# A nanobody against the helical face of a diguanylate cyclase

A histidine sits midway along a helix in a diguanylate cyclase from Desulfobacter hydrogenophilus, offering a ring that can both pack and hydrogen-bond. That helix and its neighbouring loops are our nanobody's target. All structures and outcomes here are computed, not measured.

Target sequence: MAAGYLPVTLFRHETAGYALHFLNLTKRYGEKVCVLMLDIDKFKDVNDTFGHDCGDAVLTQLCSLVSKKLRRVDVFGRWGGEEFIVICPGTSLENGVKVAESLRSKVEAHSFTPVPQVTVSLGVSAFHKNDHAYCDALKRADVALYESKRTGRNRVSSRCDEKKIN

Starting nanobody: QVQLVESGGGLVQAGGSLRLSCTASGYTFGIGLMAWYRQAPGKERELVAAILGDVYTIYADSVKGRFTISRDNTKNTVSLQMDSLKPEDTAVYYCNADRLDLRQLTITIFWGQGTQVTVSS

Co-folded model of the target and the binder:
Amino acid sequence: MAAGYLPVTLFRHETAGYALHFLNLTKRYGEKVCVLMLDIDKFKDVNDTFGHDCGDAVLTQLCSLVSKKLRRVDVFGRWGGEEFIVICPGTSLENGVKVAESLRSKVEAHSFTPVPQVTVSLGVSAFHKNDHAYCDALKRADVALYESKRTGRNRVSSRCDEKKIN
Amino acid sequence: QVQLVESGGGLVQAGGSLRLSCTASGYTFGIGLMAWYRQAPGKERELVAAILGDVYTIYADSVKGRFTISRDNTKNTVSLQMDSLKPEDTAVYYCNADRLDLRQLTITIFWGQGTQVTVSS
């Protein structure tokens, strides 16, 4: 495993562990827990234009910016190369969308030296009592993330579990 | 092998305080869920408080504002500070912890043997 730990982010395995525990909180105690999947828009272009050292600097600055915006109880982990997960316990889907939009706008406004602007797309979901595995909520967030990218990037979409009640 | 050892139980007058402690050995429960449950005679075991990581807590309604769960990951210990105790709090208190297997992403649940708390009027 590469030693590319960002200062304030968890590894994928640790994040998966928290996701599993949060599903149990929802199933056992009815806790509201939302999941945000975040991806850096056009990150390949950043690397291609400014080099991989600059891409790494963007990742570092992004992680710092997001971490400062999150509560101590929130979980922030790197899921893939440029994909991140935020898990917010005690947070409804509606409030999770507000958190996601706050993160999106904060990233949009930040000057990523030497890259002049970076944006992110986000997908939001929530754990549901009827989820079978911790990854079910993550898959819904990923579907929502794909919608954000498909409709123009630099935006938040959510996948409401109310349509799965059938 | 994982062991959970409770301490701090005993007899106390109504309105008094006790601090329960549970130390885990054989596994470090850093990001895991740890909890206190209790069981009064003739009743089902019920959640008292749970903590995930070091900051996210859940309390049963009957103990909110009176009990505080905390953990010290450097000592692998979870504690329950019980204030303003009532006779209704009389029970055997059990430490509970989830062990996460990151390779299988499965959870194994461990229980302590319990410690008696008796609250007299």

Numbering runs sequentially along each chain, without an antibody scheme. Each mutant is compared with the parent sequence, the best design so far, and only advantageous mutants are carried forward.

## CDR1 and CDR2 around target His21

What happens with I31Y and G32Y in CDR1? Prediction: the pair is damaging. Binder Ile31 rests against target Gly17 and Tyr18, whereas Tyr31 keeps only Tyr18. Binder Tyr32, despite its size, just grazes target His21, as the glycine does.

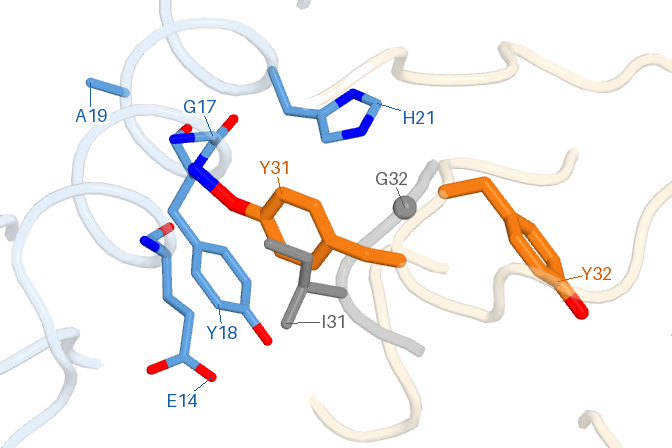
I31Y and G32Y near target Gly17, Tyr18 and His21, with old side chains gray, new ones orange and target residues blue. Dashes in these pictures mark polar contacts in a single prediction; the text follows the consensus of the predictions, so the two can differ.

How do I58K in CDR2 and D98E in CDR3 fare? Prediction: they are severely damaging, leaving no reliable binding pose. In the parent sequence, Ile58 contacts target Leu25 and Glu31, and Asp98 forms a salt bridge with target Arg28. Glutamate preserves that charge, so lysine at a partly hydrophobic spot seems the likelier problem.

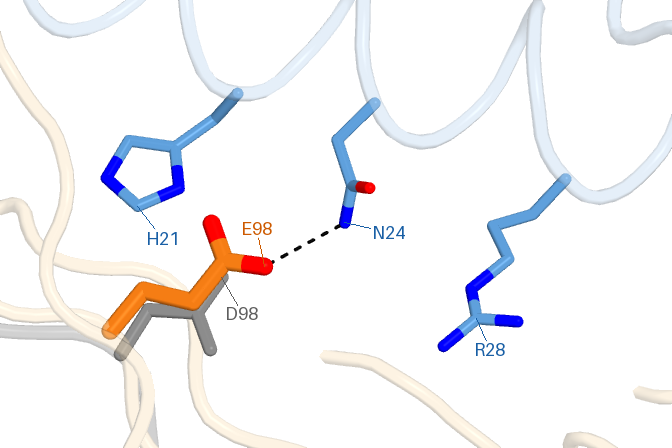
D98E beside target His21, Asn24 and Arg28.

What about L52N in CDR2 with D98T and L100Y in CDR3? Prediction: severely damaging, with no convincing complex. Binder Leu52 normally nestles among target Tyr18, His21 and Phe22, and Leu100 covers target Gly17. Disturbing these while removing the acid facing target Arg28 may be too much.

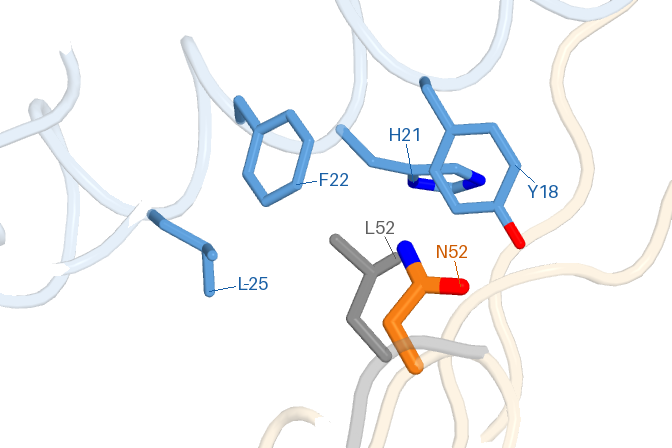
L52N, laid onto the parent's pose, near target Tyr18, His21 and Phe22.

And L52V, Y56M and I107F? Prediction: this mutant is also severely damaging, and its placement is uncertain. Valine shortens the side chain facing the target's rings, methionine cannot reproduce binder Tyr56's hydrogen bond to target Glu31, and phenylalanine may crowd target Leu20 and His21.

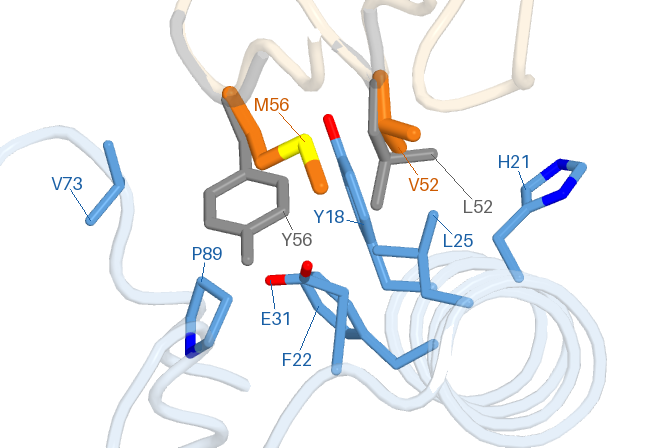
Y56M and L52V on the parent's pose, near target His21, Leu25 and Glu31.

What if G32Y accompanies L52D? Prediction: the combination is damaging. Binder Tyr32 hydrogen-bonds to target Tyr18, and Asp52 to target His21. However, position 52 loses target Tyr18 and Phe22, and binder Ile31 and Tyr56 also lose packing, which the new bonds apparently cannot repay.

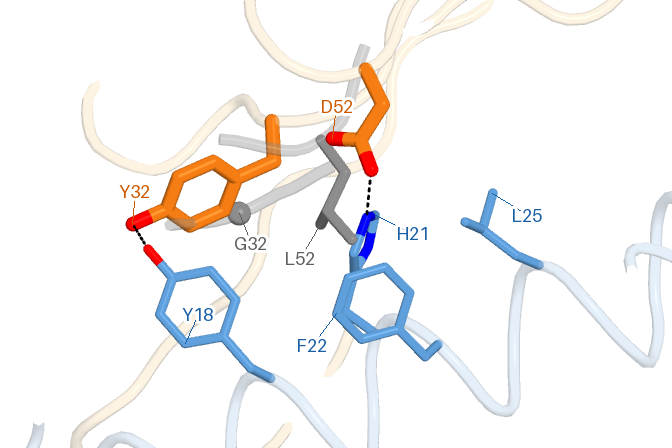
L52D and G32Y beside target Tyr18, His21 and Phe22.

What if G32I and D54A accompany L52D instead? Prediction: advantageous, making this the parent sequence. Binder Asp52 again hydrogen-bonds to target His21, while Ile32 lies against target Tyr18 and His21, plausibly replacing the packing lost at binder positions 31 and 52. Binder Ala54 only brushes target Arg72 and Val73. No single change can claim the gain.

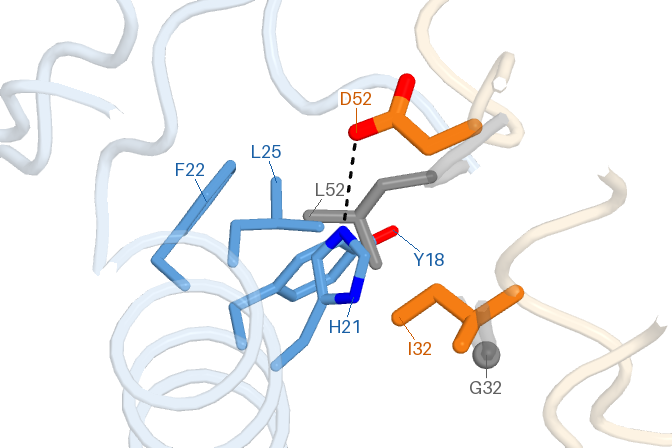
L52D and G32I beside target Tyr18, His21 and Phe22.

## Along the helix, from target Tyr18 to Arg28

How do the isomer swaps L33I and I107L behave? Prediction: they are damaging. Binder position 107 keeps target Leu20 and Asn24, but position 33 loses target Leu25 and retains only His21. Branching nearer the backbone may fit less well there.

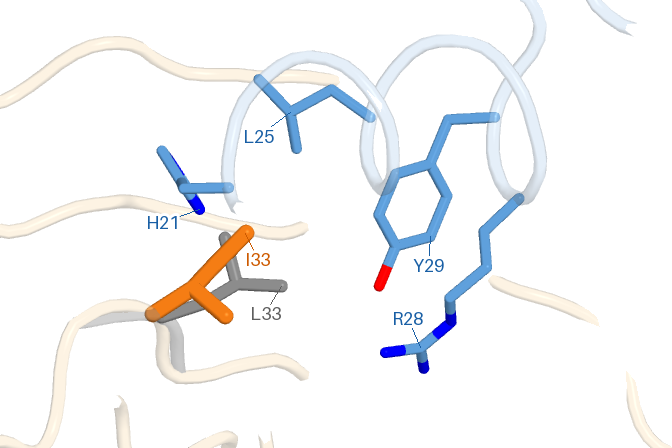
L33I near target His21, Leu25 and Tyr29.

What do G53Y and D98E do together? Prediction: the pair is advantageous and joins the parent sequence. Binder Tyr53 meets target Tyr18, where glycine makes no lasting contact. Binder Glu98 keeps the bonds to target Asn24 and Arg28, so the added aromatic packing is the likelier explanation.

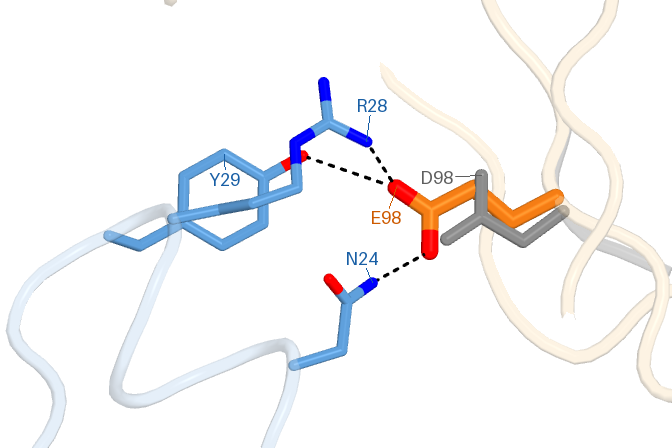
D98E beside target Asn24, Arg28 and Tyr29.

What follows from D52K and L105S? Prediction: the mutant is severely damaging, with no dependable pose. Lysine is probably too long to mimic binder Asp52's bond to target His21. Serine also lacks the hydrophobic surface that binder Leu105 sets against target His13, Ala16 and Tyr134.

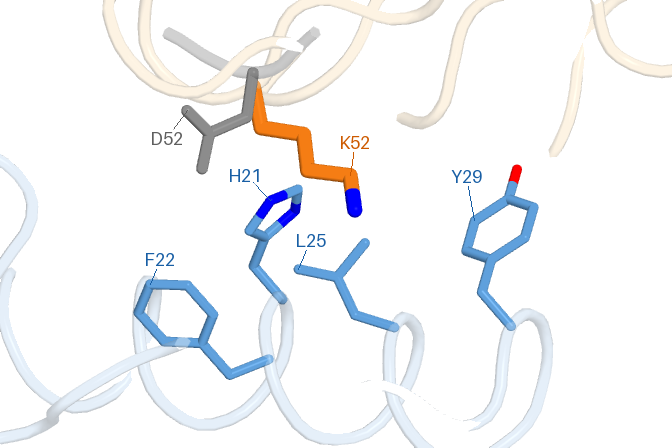
D52K near target His21, Phe22 and Leu25.

How does CDR2 respond to Y53S and A54D? Prediction: these changes are damaging. Binder Asp54 gains a hydrogen bond to target Tyr18, but Ser53 hardly reaches that ring. A polar bond seems a poor substitute for the tyrosine's packing.

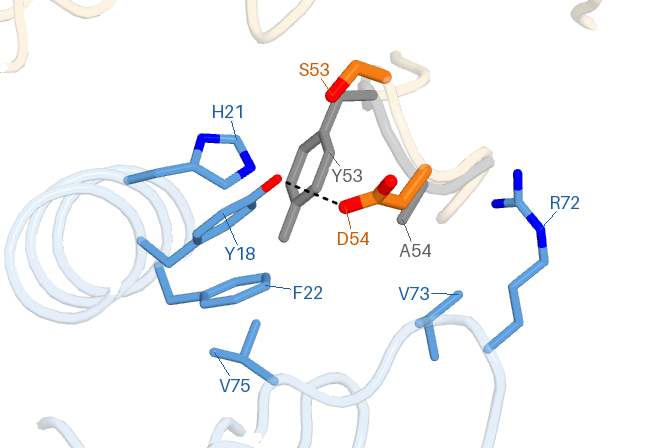
A54D and Y53S near target Tyr18, Arg72 and Val73.

And I32Y, Y53N and T106S? Prediction: severely damaging. Binder position 32 keeps target Tyr18 but loses His21, and Asn53 only skims target Tyr18. Binder position 106 remains marginal at target Leu20, which points toward the first two changes.

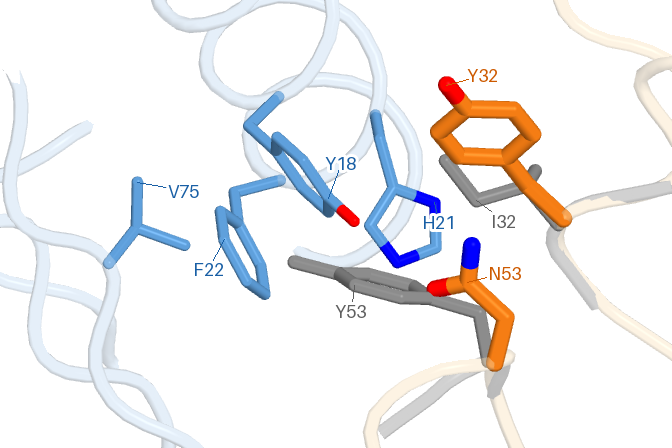
I32Y and Y53N beside target Tyr18 and His21.

## CDR2, CDR3 and the rim of the site

What comes of Y56L and I58N? Prediction: the pair is damaging. Binder Tyr56 spans target Leu25, Glu31, Val73, Pro89 and Gly90, hydrogen-bonding to Glu31 and the Gly90 backbone. Leucine retains only packing against target Glu31 and Pro89. Binder Asn58 bonds to that glutamate, apparently without making up the loss.

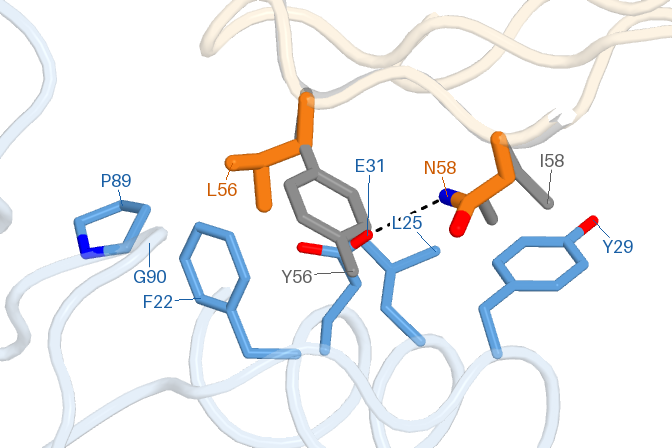
Y56L and I58N near target Tyr29, Glu31 and Pro89, with the parent laid onto the new pose.

What about Y53Q with L100F? Prediction: together they are severely damaging. Binder position 100 shifts from target Gly17 to Leu20 and His21. Meanwhile, binder positions 53 and 32 both stop packing against target Tyr18, a plausible source of the decline.

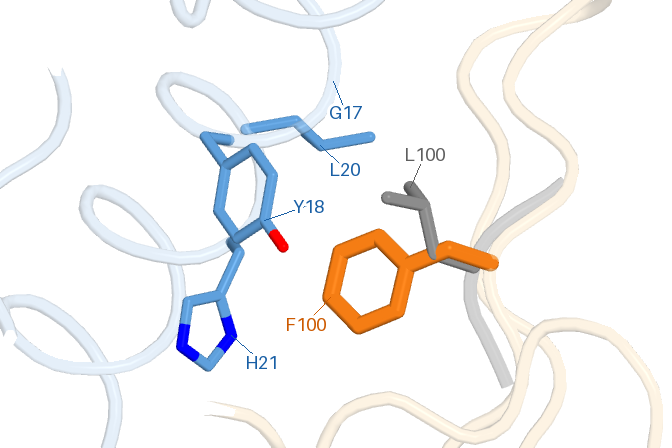
L100F beside target Gly17, Leu20 and His21.

How do D52L, Y56N and L100Q fare? Prediction: severely damaging, and no trustworthy pose emerges. Leucine's side chain cannot hydrogen-bond to target His21, asparagine is probably too short for the contacts of binder Tyr56, and glutamine puts a polar group over target Gly17.

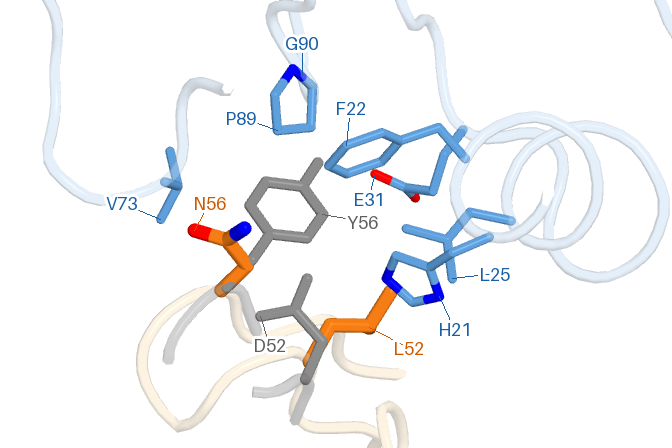
Y56N and D52L on the parent's pose, near target His21, Glu31 and Pro89.

What do F29S in CDR1 and I109E in CDR3 bring? Prediction: they are advantageous, and both enter the parent sequence. Binder Ile109 scarcely meets target Arg28, whereas Glu109 forms a salt bridge with it. Binder position 29 stays out of steady contact, so any contribution it makes is unexplained.

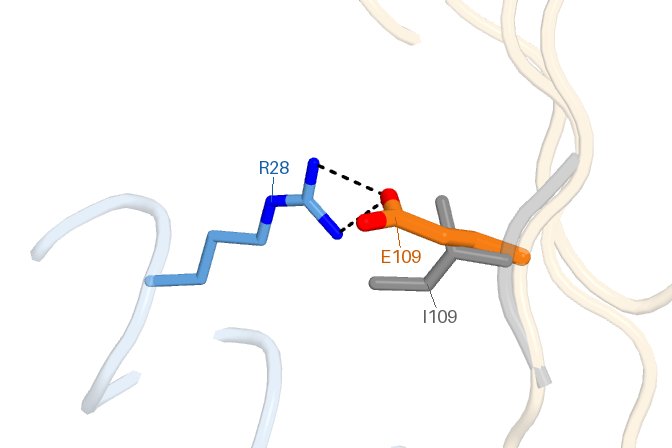
I109E beside target Arg28.

What happens with A54W, Y56I and L100V? Prediction: the trio is severely damaging. Binder position 54 leaves target Val73 for Tyr18 and Phe22, perhaps displacing binder Ile32 and Tyr53, which both lose target Tyr18. Binder Ile56 holds only target Pro89, and Val100 loosens from target Gly17.

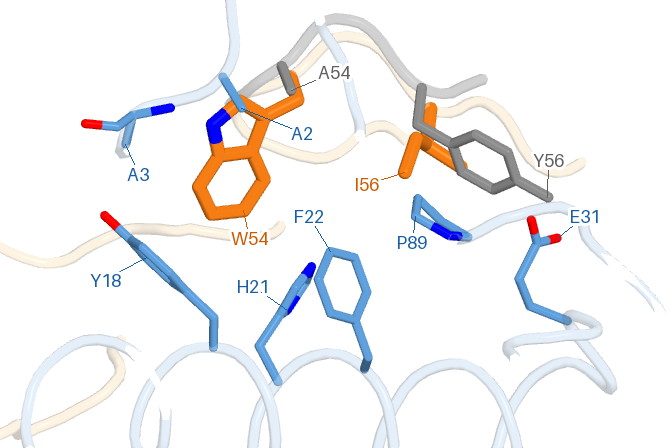
Y56I and A54W near target Tyr18, Phe22, Glu31 and Pro89.

And A50I with Y56V? Prediction: this mutant is severely damaging. Binder Ile50 turns a glancing touch on target Tyr29 into packing, but Val56 contacts only target Glu31. Losing the tyrosine's reach and hydrogen bonds probably outweighs the gain.

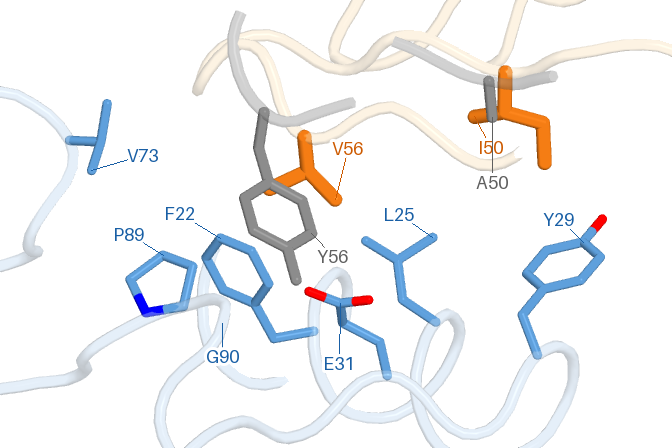
Y56V and A50I near target Tyr29, Glu31 and Pro89.

What do V55G, E98D and Q104R do? Prediction: the combination is advantageous and becomes the parent sequence. Binder Asp98 keeps the salt bridge to target Arg28 but drops hydrogen bonds to Asn24 and Tyr29, while binder Leu33 and Ile58 gain packing against target Leu25. Binder Gly55 remains marginal and Arg104 makes no steady contact, so the contacts do not clearly explain the result.

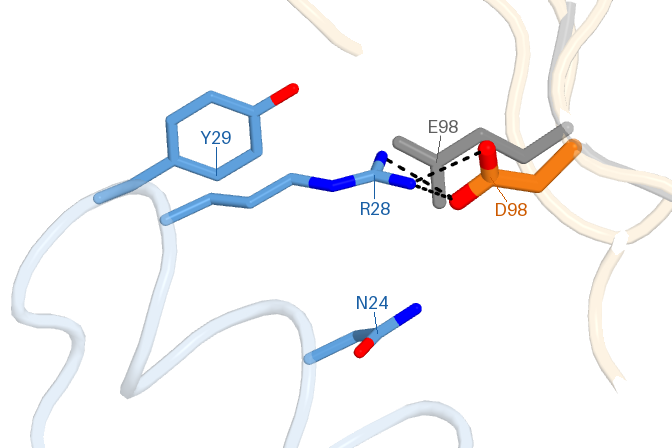
E98D beside target Asn24, Arg28 and Tyr29.

## The whole interface

That mutant is the best design overall, predicted to be far better than the start, with a confidently modelled interface. It carries F29S, G32I, L52D, G53Y, D54A, V55G, Q104R and I109E.

Final nanobody: QVQLVESGGGLVQAGGSLRLSCTASGYTSGIILMAWYRQAPGKERELVAAIDYAGYTIYADSVKGRFTISRDNTKNTVSLQMDSLKPEDTAVYYCNADRLDLRRLTITEFWGQGTQVTVSS

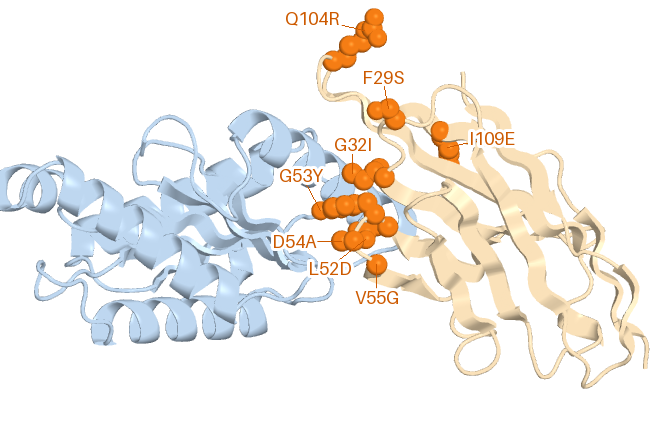
The final complex, with the target pale blue, the binder pale orange and side chains that differ from the start as orange spheres.

Because every mutant combines changes, preferences at single positions are inferences. Around target Tyr18 and His21, the predictions favor hydrophobic packing from binder Ile32, Leu33 and Tyr53, with a short hydrogen-bonding partner, Asp52, beside them. They favor tyrosine at binder position 56, reaching target Glu31 and the loop at Pro89, and an acid at binder position 98 facing target Arg28. Binder Glu109 may help too, although its salt bridge is not among the final model's main contacts. Aliphatic side chains at binder positions 58, 100, 105 and 107 cover the rest of the helix.

The predictions disfavor tyrosine at binder position 32, lysine at 52 or 58, smaller polar residues in place of Tyr53, and every tested replacement of Tyr56 or Leu100. On this target, an added contact seldom seems worth giving up the packing on Tyr18 or the reach of binder Tyr56.